Engineer: Let's start with the starting design, a nanobody of 121 residues, and how it sits on its target, an iron-sulfur cluster biosynthesis family protein from Bacillaceae.
Target sequence: MNIYITESAETELLSRRPELTSNLLLIKFDIDGCGCVVSGVSKLIEVKEISEGEELLLCNSKCLKVAVQTQYKWAYDNTIIIEYSTTAKMFQLKSPNEMLNPRMMFVPLV
Starting nanobody sequence: QVQLVETGGGSVQAGDSLTLSCAASERISSFGMIGWYRQVPGKEREPVAALSIVSGYANYADSVEGRFTISRDNAKNTMYLRMSSLKPEDTAVYYCAARRPNSGGVFFDYWGQGTQVTVSS

Backbone model:
Amino acid sequence: MNIYITESAETELLSRRPELTSNLLLIKFDIDGCGCVVSGVSKLIEVKEISEGEELLLCNSKCLKVAVQTQYKWAYDNTIIIEYSTTAKMFQLKSPNEMLNPRMMFVPLV
Amino acid sequence: QVQLVETGGGSVQAGDSLTLSCAASERISSFGMIGWYRQVPGKEREPVAALSIVSGYANYADSVEGRFTISRDNAKNTMYLRMSSLKPEDTAVYYCAARRPNSGGVFFDYWGQGTQVTVSS
């Protein structure tokens, strides 16, 4: 399983958080407030290190590192794509053949 | 409304093989991803296998990798889980699942009612 970050997404991420050259990105599923896993809506989260149950993906970027939660790998195809739509002004999570999250929130480390 | 119906469950001995089937009310090609989950009473439902319809990429849980194979037959609108080298720990209710492509979410939206698999030592 690997990840491709588009040029527009890499540019936007580094513009917002230059610290991402030293930190990591985690694609994390957001679970709603009832504790039920009803919708697998992903977020892109800045973290300092990966935790147990998280794994790094093979990535095309020389600057950015991206991880996923191992338990939710089933939701993803062999290749996933992080895009930034300049038209929508939103990050997107895709595969080559489907849109996985058309409006993926980026959550910086505070 | 998509309907999924599992068949092929039953009782077997450790080391045996078993193939589960899941008939869909629609063409398998209408889905983005298909999968199998299992649940032991008193535990959370856990993923077993998933298959991307478009790419053919399959994922397996570590506990079943090398023993289980997910597949589909588009002509029969059926997905399969071939289970070999079965262990008592594989005893569970098995559910087939599917989701649409481009659904805005990545979790499975359609579920079967489940079929029991029991593996005796």
Where does it touch?

Analyst: Mostly through its second and third binding loops, CDR2 and CDR3. Numbering here is sequential along each chain, not an antibody scheme. On the binder, Pro47, Ala50, Asn59 and Ala61 gather around the target's Trp74. In CDR2, Ser52 and Ser55 each hydrogen-bond to the target's Asp77, Tyr57 lies against target Asp77 and Asn78, and Val54 meets target Asn97. In CDR3, Arg99 forms a salt bridge with target Glu98 and a hydrogen bond to the backbone of target Ala75, while the side chain of Asn102 hydrogen-bonds to the backbone of target Met99. Val106 and Phe107 fill a largely nonpolar area around target Phe29. The poses, and every change in binding we discuss, are a computer model's estimates from predicted complexes, not measurements.

Engineer: Take glycine 104 to tyrosine, in CDR3. It puts a large aromatic side chain where there was none. Which way does binding move?

Analyst: No directional change is predicted, so the starting design remains the best design so far and keeps Gly104. The glycine only grazes the target's Met99 and Leu100. The tyrosine rests on target Met99 and Pro102, but binder Phe107 loses its contact with target Ser39. One contact may offset the other.

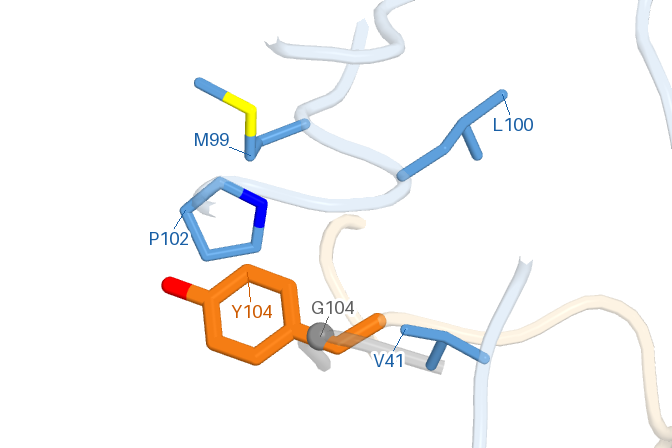
Close-up of glycine 104 to tyrosine, with the old side chain in gray, the new one in orange and target residues Val41, Met99, Leu100 and Pro102 in blue. Each close-up shows one of several predicted models, with close polar atoms joined by dashes; the text follows the consensus of the predictions, so the two can differ.

Engineer: Now proline 101 to arginine, also in CDR3, trading a compact ring for a long, positively charged chain. What is the net effect on binding?

Analyst: A net gain in predicted binding, so Arg101 is carried forward. The proline hardly reaches target Glu98, whereas the arginine lies along it. The longer side chain probably helps by covering more of that residue. Its charge is opposite to the glutamate's, but the model shows no salt bridge between the two here.

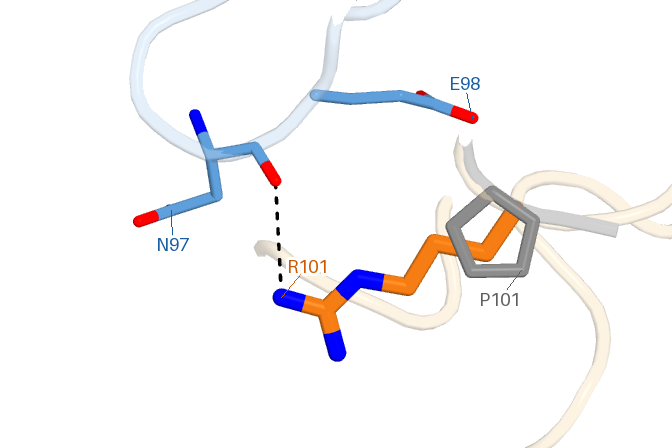
Close-up of proline 101 to arginine, with target residues Asn97 and Glu98.

Engineer: In CDR2, serine 55 to lysine swaps a small polar side chain for a long, positive one. Is that a downgrade from the best design so far?

Analyst: Yes, a steep one by prediction, and Ser55 stays. The serine hydrogen-bonds to target Asp77. For the lysine variant the model offers no pose it can trust, so its contacts can't be read. Lysine's charge ought to suit an aspartate, so a likelier problem is its size in a spot that holds a small residue.

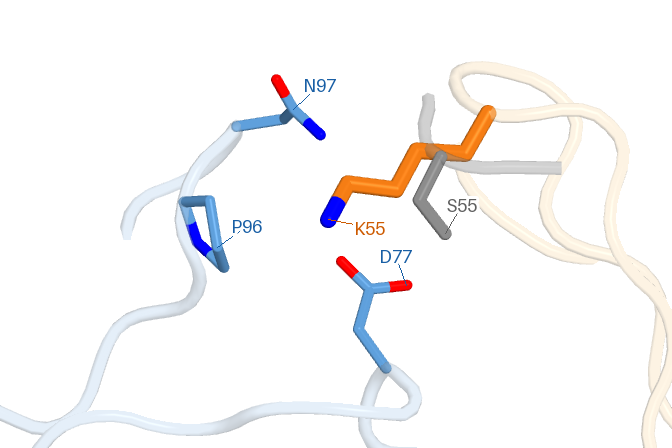
Close-up of serine 55 to lysine, with target residues Asp77, Pro96 and Asn97.

Engineer: Glycine 104 to tyrosine again, this time with Arg101 in place. Can I order it without worrying about losing binding?

Analyst: Yes, binding should improve according to the model, and Tyr104 joins Arg101 in the best design so far. The glycine only brushed target Gly40, Met99 and Leu100; the tyrosine now covers target Met99, Leu100 and Pro102. Elsewhere, binder Val54 gains contact with target Glu98 and binder Ala61 loses target Trp74. A broad, mostly nonpolar side chain plausibly suits those three neighbors. The contacts don't establish why the same mutation gains here and was neutral before Arg101.

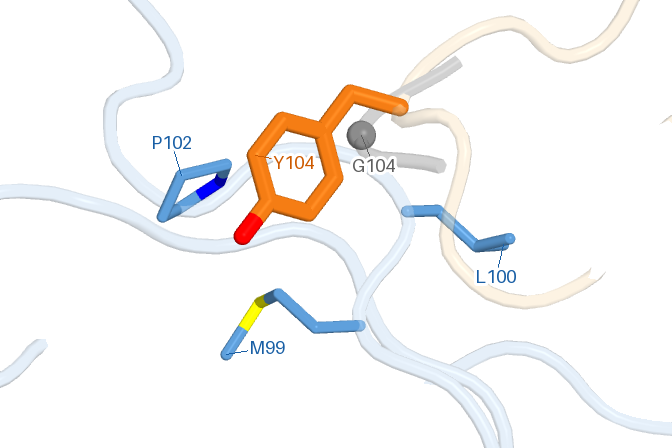
Close-up of glycine 104 to tyrosine in the Arg101 design, with target residues Met99, Leu100 and Pro102.

Engineer: Tyrosine 57 to tryptophan, in CDR2, exchanges one aromatic for a larger one. Stronger or weaker?

Analyst: Stronger, the model predicts, so Trp57 is carried forward with Arg101 and Tyr104. In the design being changed, Tyr57 touches target Asn78; the tryptophan covers both Asp77 and Asn78. Binder Val54 gives up its contact with target Glu98, so the gain isn't free. The larger aromatic surface is a reasonable explanation.

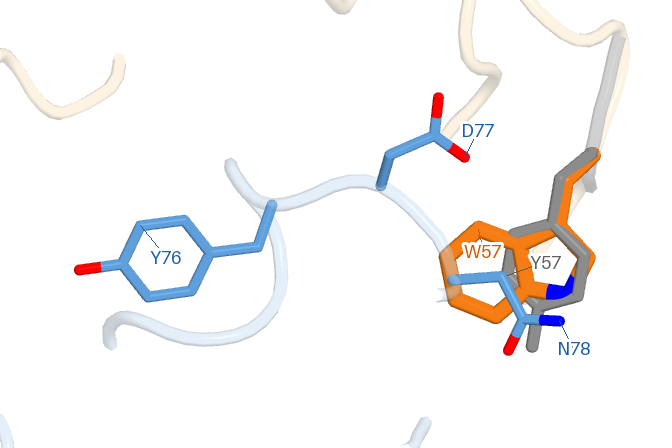
Close-up of tyrosine 57 to tryptophan, with target residues Tyr76, Asp77 and Asn78.

Engineer: Asparagine 102 to tyrosine, in CDR3, replaces a compact amide with a bulky aromatic. Which direction does binding go?

Analyst: Binding deteriorates in the prediction, and Asn102 stays. This residue does two jobs: its backbone hydrogen-bonds to target Glu98, and its side chain hydrogen-bonds to the backbone of target Met99. Tyrosine keeps the first and loses the second. It does rest on target Glu98, and binder Tyr104 picks up target Leu100, but that added contact apparently doesn't repay the lost hydrogen bond.

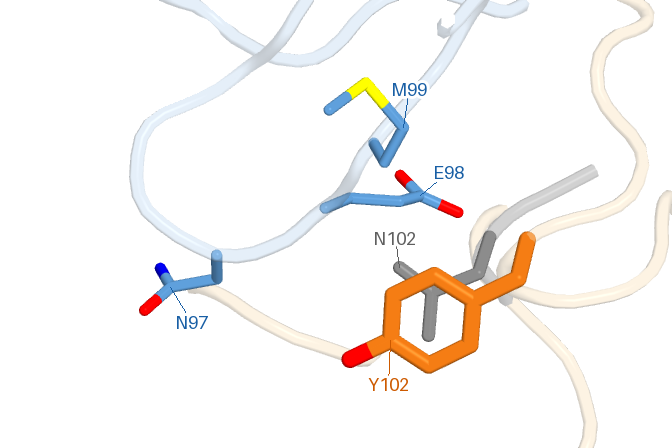
Close-up of asparagine 102 to tyrosine, with target residues Asn97, Glu98 and Met99.

Engineer: Back to position 104, with tyrosine 104 to isoleucine. It stays largely nonpolar but loses the aromatic ring. What is the net effect?

Analyst: No net effect is predicted, so the best design so far keeps Tyr104. Tyrosine touches target Met99 and Pro102; isoleucine holds on to Pro102 only. Binder Val54 regains target Glu98, while binder Ala50 lets go of target Trp74. The likely reading is that nonpolar bulk matters more here than an aromatic ring.

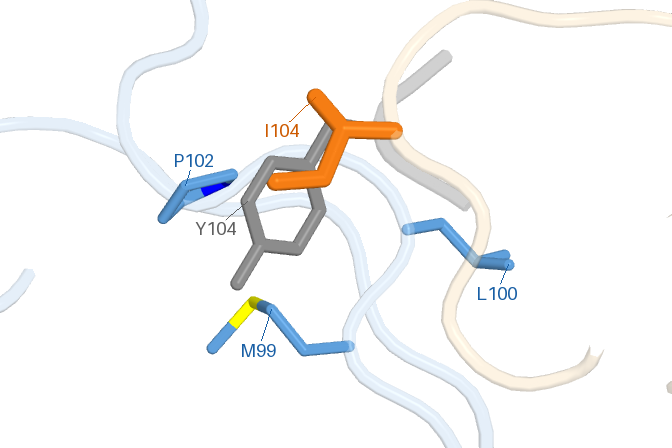
Close-up of tyrosine 104 to isoleucine, with target residues Met99, Leu100 and Pro102.

Engineer: Valine 106 to isoleucine, in CDR3, adds a single carbon to a nonpolar side chain. Is it a downgrade?

Analyst: Yes, a predicted downgrade, and Val106 stays. What's odd is that the contacts grow. Valine merely grazes target Phe29 and Gly40, while isoleucine presses against target Phe29, Tyr76 and Leu100. Nothing in the contacts explains the loss. Strain from the extra bulk is possible, but the model doesn't show it.

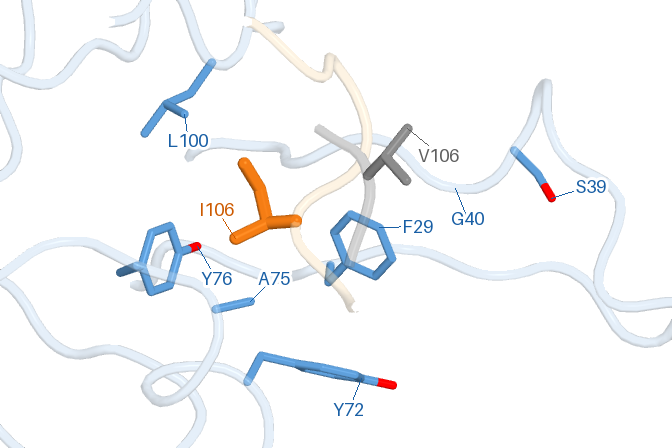
Close-up of valine 106 to isoleucine, with target residues Phe29, Ser39, Gly40, Tyr72, Ala75, Tyr76 and Leu100.

Engineer: What about the first binding loop, CDR1? Glycine 32 to phenylalanine adds a large aromatic there. Can I order it without worrying about losing binding?

Analyst: No, binding likely drops, so Gly32 stays. The glycine scarcely meets target Glu98; the phenylalanine covers target Asp77, Glu98 and Leu100. Around it, binder Trp57 gains a hydrogen bond to target Asn78, and binder Arg101 gains a salt bridge with target Glu98. But binder Arg99 loses both its salt bridge with Glu98 and its contact with target Ala75, and binder Asn102 loses its hydrogen bond to the Met99 backbone. The bulky ring probably costs more by disturbing those neighbors than it earns itself.

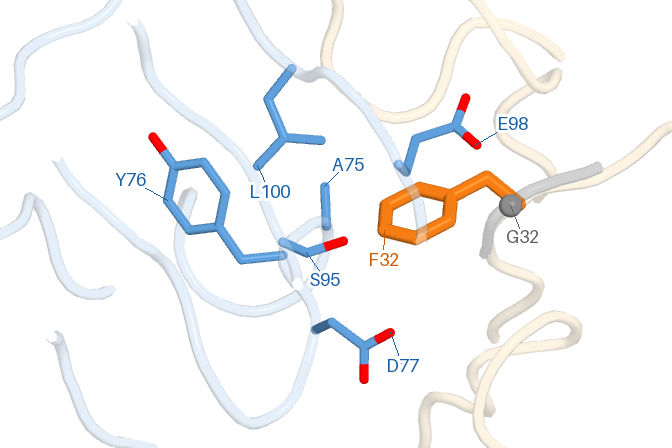
Close-up of glycine 32 to phenylalanine, with target residues Ala75, Tyr76, Asp77, Ser95, Glu98 and Leu100.

Engineer: Phenylalanine 108 to asparagine, near the end of CDR3, turns a nonpolar aromatic into a small polar residue. Stronger or weaker?

Analyst: Much weaker, by prediction, and Phe108 stays. The phenylalanine lies against target Trp74 and Ala75. With asparagine, the model finds no dependable pose, so there are no new contacts to compare. Losing a large aromatic surface beside a tryptophan is a plausible cause.

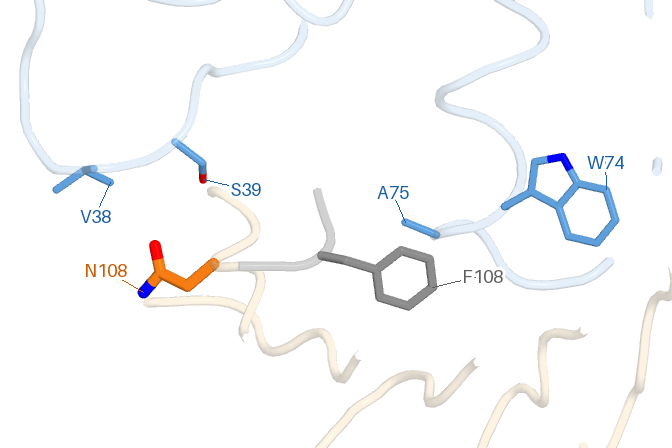
Close-up of phenylalanine 108 to asparagine, the variant laid onto the earlier design's pose, with target residues Val38, Ser39, Trp74 and Ala75.

Engineer: Serine 55 to histidine returns to that CDR2 position with a ring that can still hydrogen-bond. Which way does binding move?

Analyst: Sharply downward in the model's estimate, and Ser55 stays. The serine's hydrogen bond to target Asp77 is what the best design so far has here. The histidine variant, like the lysine one, comes without a pose worth trusting. Both replacements are much larger than serine, so size remains the simplest inference.

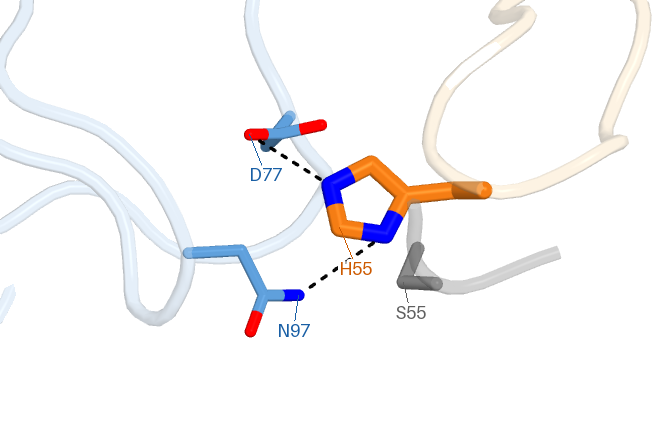
Close-up of serine 55 to histidine, with target residues Asp77 and Asn97.

Engineer: Serine 52 to glutamate, in CDR2, brings in a longer side chain with a negative charge. What is the net effect on binding?

Analyst: A large net loss is predicted, and Ser52 stays. The serine hydrogen-bonds to target Asp77. The glutamate loses that bond and sets a second negative charge close to the aspartate, though it touches target Asp77 and Asn78 and hydrogen-bonds to the Asn78 backbone. Binder Arg99 gains a salt bridge with Asp77 and binder Asn102 touches Glu98, but binder Ser55 loses its own hydrogen bond to Asp77 and Trp57 its contact there. The lost hydrogen bonding, made worse by like charges, probably outweighs the gains.

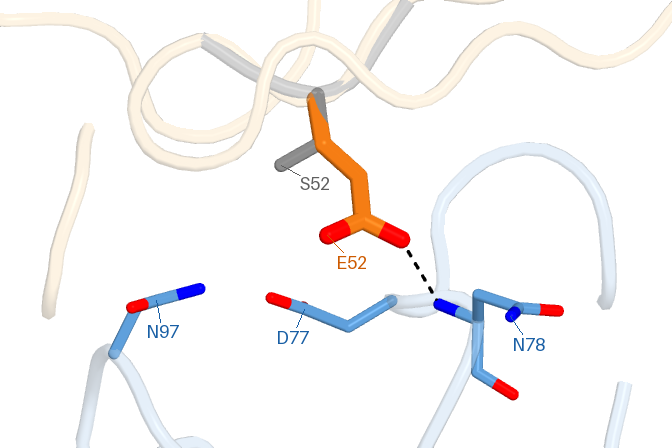
Close-up of serine 52 to glutamate, with target residues Asp77, Asn78 and Asn97.

Engineer: Asparagine 102 to glutamine keeps the amide and makes the side chain one carbon longer. Is this a downgrade from the best design so far?

Analyst: Yes, a predicted downgrade, and Asn102 stays. The backbone hydrogen bond to target Glu98 survives, but the side chain's bond to the Met99 backbone doesn't. Glutamine rests on Glu98 instead, and binder Val54 touches Glu98 too. Tyrosine lost the same side-chain bond, so asparagine's shorter length seems to matter, not just its amide.

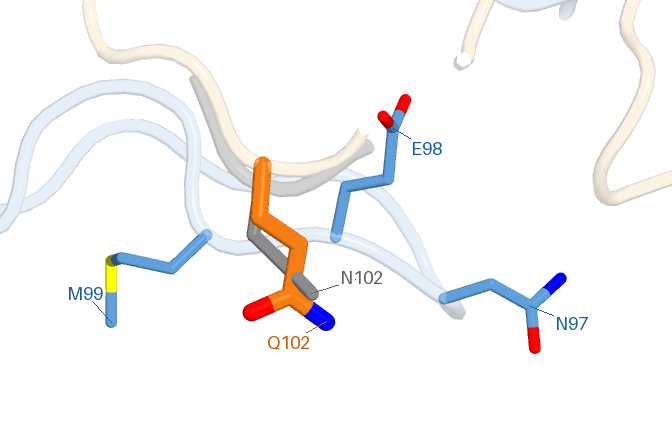
Close-up of asparagine 102 to glutamine, with target residues Asn97, Glu98 and Met99.

Engineer: Phenylalanine 108 to methionine keeps the side chain nonpolar but removes the ring. Can I order it without losing binding?

Analyst: No, the model expects a large drop, so Phe108 stays. Phenylalanine covers target Trp74 and Ala75, while methionine only skims Trp74. Since asparagine also fared far worse, the position seems to need the aromatic ring, not merely a nonpolar side chain.

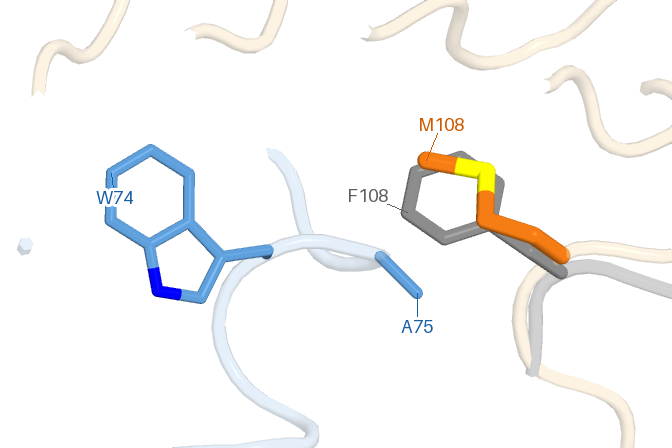
Close-up of phenylalanine 108 to methionine, with target residues Trp74 and Ala75.

Engineer: Next door, phenylalanine 107 to glutamate puts a negative charge in place of an aromatic. Stronger or weaker?

Analyst: Weaker, by prediction, and Phe107 stays. The phenylalanine sits among target Phe29, Tyr72 and Ala75. Glutamate still reaches Phe29 and Tyr72 but loses Ala75. A charged group is probably a poor match for such mostly nonpolar surroundings.

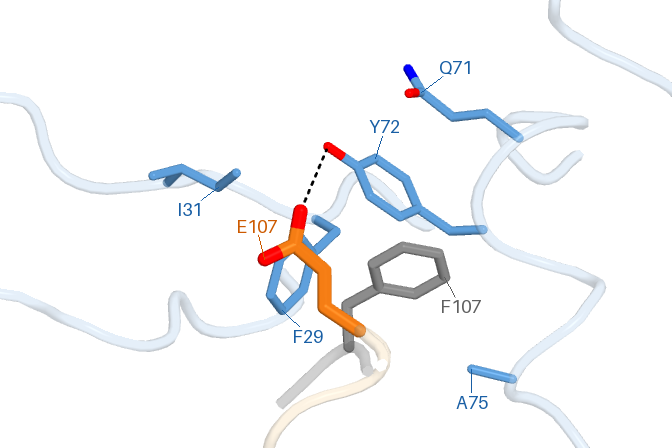
Close-up of phenylalanine 107 to glutamate, with target residues Phe29, Ile31, Gln71, Tyr72 and Ala75.

Engineer: Methionine 33 to leucine, in CDR1, swaps one nonpolar side chain for another of similar size. Which direction?

Analyst: Binding deteriorates badly in the prediction, and Met33 stays. The methionine touches target Ala75 and Tyr76. The leucine variant yields no reliable pose, so the contacts can't say why. Leucine is branched and less flexible, which may matter, but that is a tentative reading.

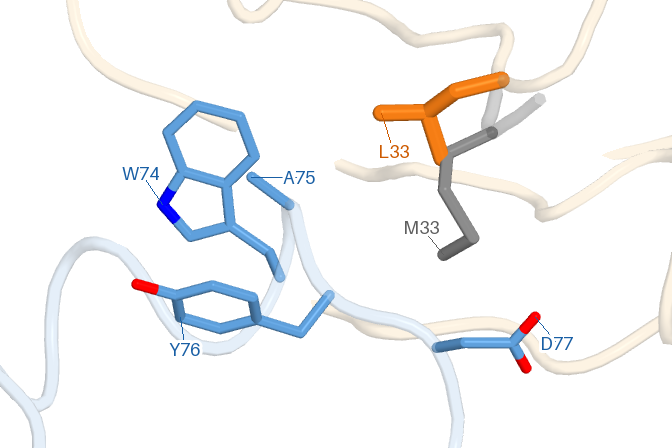
Close-up of methionine 33 to leucine, with target residues Trp74, Ala75, Tyr76 and Asp77.

Engineer: Arginine 101 to valine replaces the long, charged chain with a short, nonpolar one. What is the net effect?

Analyst: No net effect is predicted, so the best design so far keeps Arg101. The arginine touches target Glu98 and hydrogen-bonds to the backbone of target Asn97. Valine loses that bond but still covers Glu98, and binder Arg99 loses target Ala75. Contact with Glu98 may therefore count for more than the positive charge.

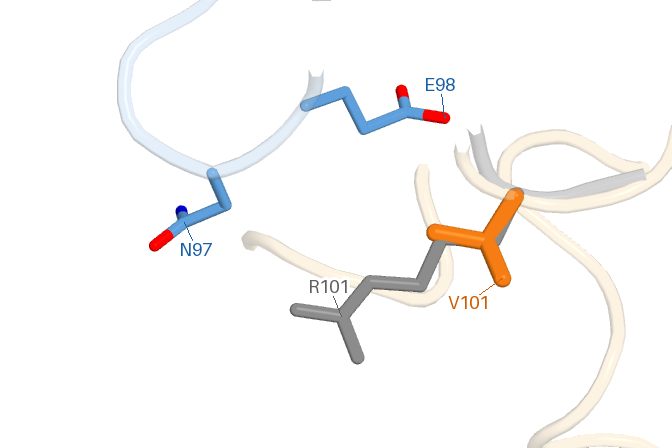
Close-up of arginine 101 to valine, with target residues Asn97 and Glu98.

Engineer: Serine 52 to threonine keeps the hydroxyl and adds one methyl group. Is that a downgrade?

Analyst: Yes, and a large one by prediction, so Ser52 stays. Threonine touches target Asp77 but no longer hydrogen-bonds to it. Binder Met33 and Ala61 gain target Trp74, and Phe107 gains target Ile31. In exchange, Met33 loses target Tyr76, Arg99 loses Ala75 and Phe108 loses Trp74. Glutamate lost the same Ser52 bond, so even slight extra bulk seems enough to disrupt it.

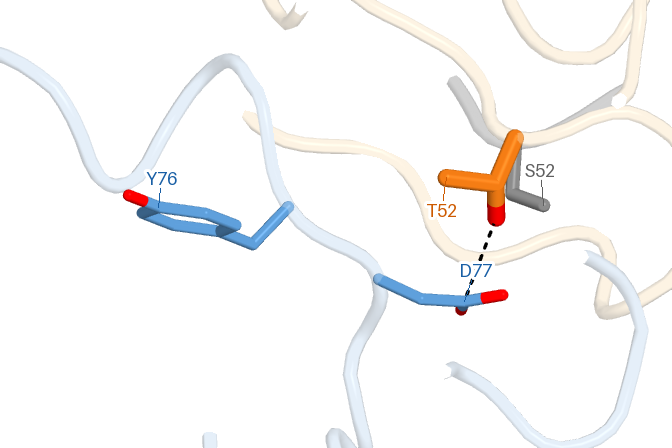
Close-up of serine 52 to threonine, with target residues Tyr76 and Asp77.

Engineer: So which design comes out on top?

Analyst: The one carrying proline 101 to arginine, glycine 104 to tyrosine and tyrosine 57 to tryptophan. Its predicted binding is far better than the starting design's, though the model is only moderately confident in the interface, and whether it really binds is unknown.
Final nanobody sequence: QVQLVETGGGSVQAGDSLTLSCAASERISSFGMIGWYRQVPGKEREPVAALSIVSGWANYADSVEGRFTISRDNAKNTMYLRMSSLKPEDTAVYYCAARRRNSYGVFFDYWGQGTQVTVSS

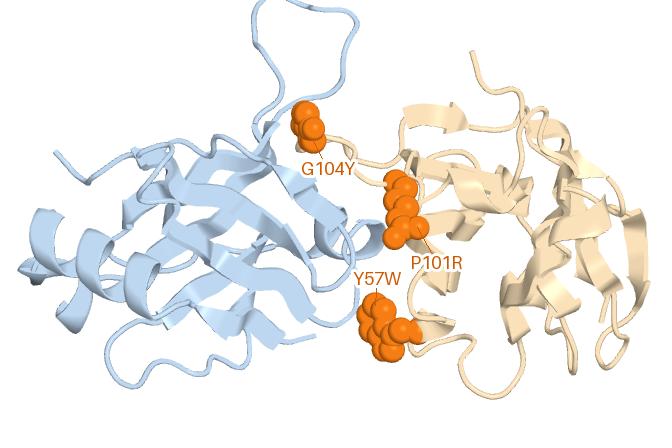
The whole final complex, with the target in pale blue, the binder in pale orange and the side chains that differ from the start as orange spheres.

Engineer: What does this target want from a binder, then?

Analyst: The predictions favor an aromatic side chain at binder position 108, against target Trp74 and Ala75; neither a polar residue nor a flexible nonpolar one replaces it. At 107 they favor phenylalanine over a negative charge. Near target Asp77, they favor small serines at 52 and 55, each hydrogen-bonding to it. Every larger replacement tried there is predicted to be far worse, even lysine with its opposite charge.

At 57, a broad aromatic looks best, with tryptophan ahead of tyrosine. At 102, asparagine is favored for its side-chain bond to the Met99 backbone, which both longer replacements lose. Position 101 gains from a side chain that covers target Glu98, but arginine and valine come out alike, so the charge isn't shown to be essential. Position 104 accepts tyrosine or isoleucine against target Pro102, and tyrosine's advantage over glycine appears only once Arg101 is present.

The predictions also favor leaving Gly32, Met33 and Val106 alone, though the reasons at 33 and 106 remain unclear. The broader caution is that added contact isn't enough: several mutations touch more of the target and still lose, some of them while breaking hydrogen bonds or salt bridges nearby.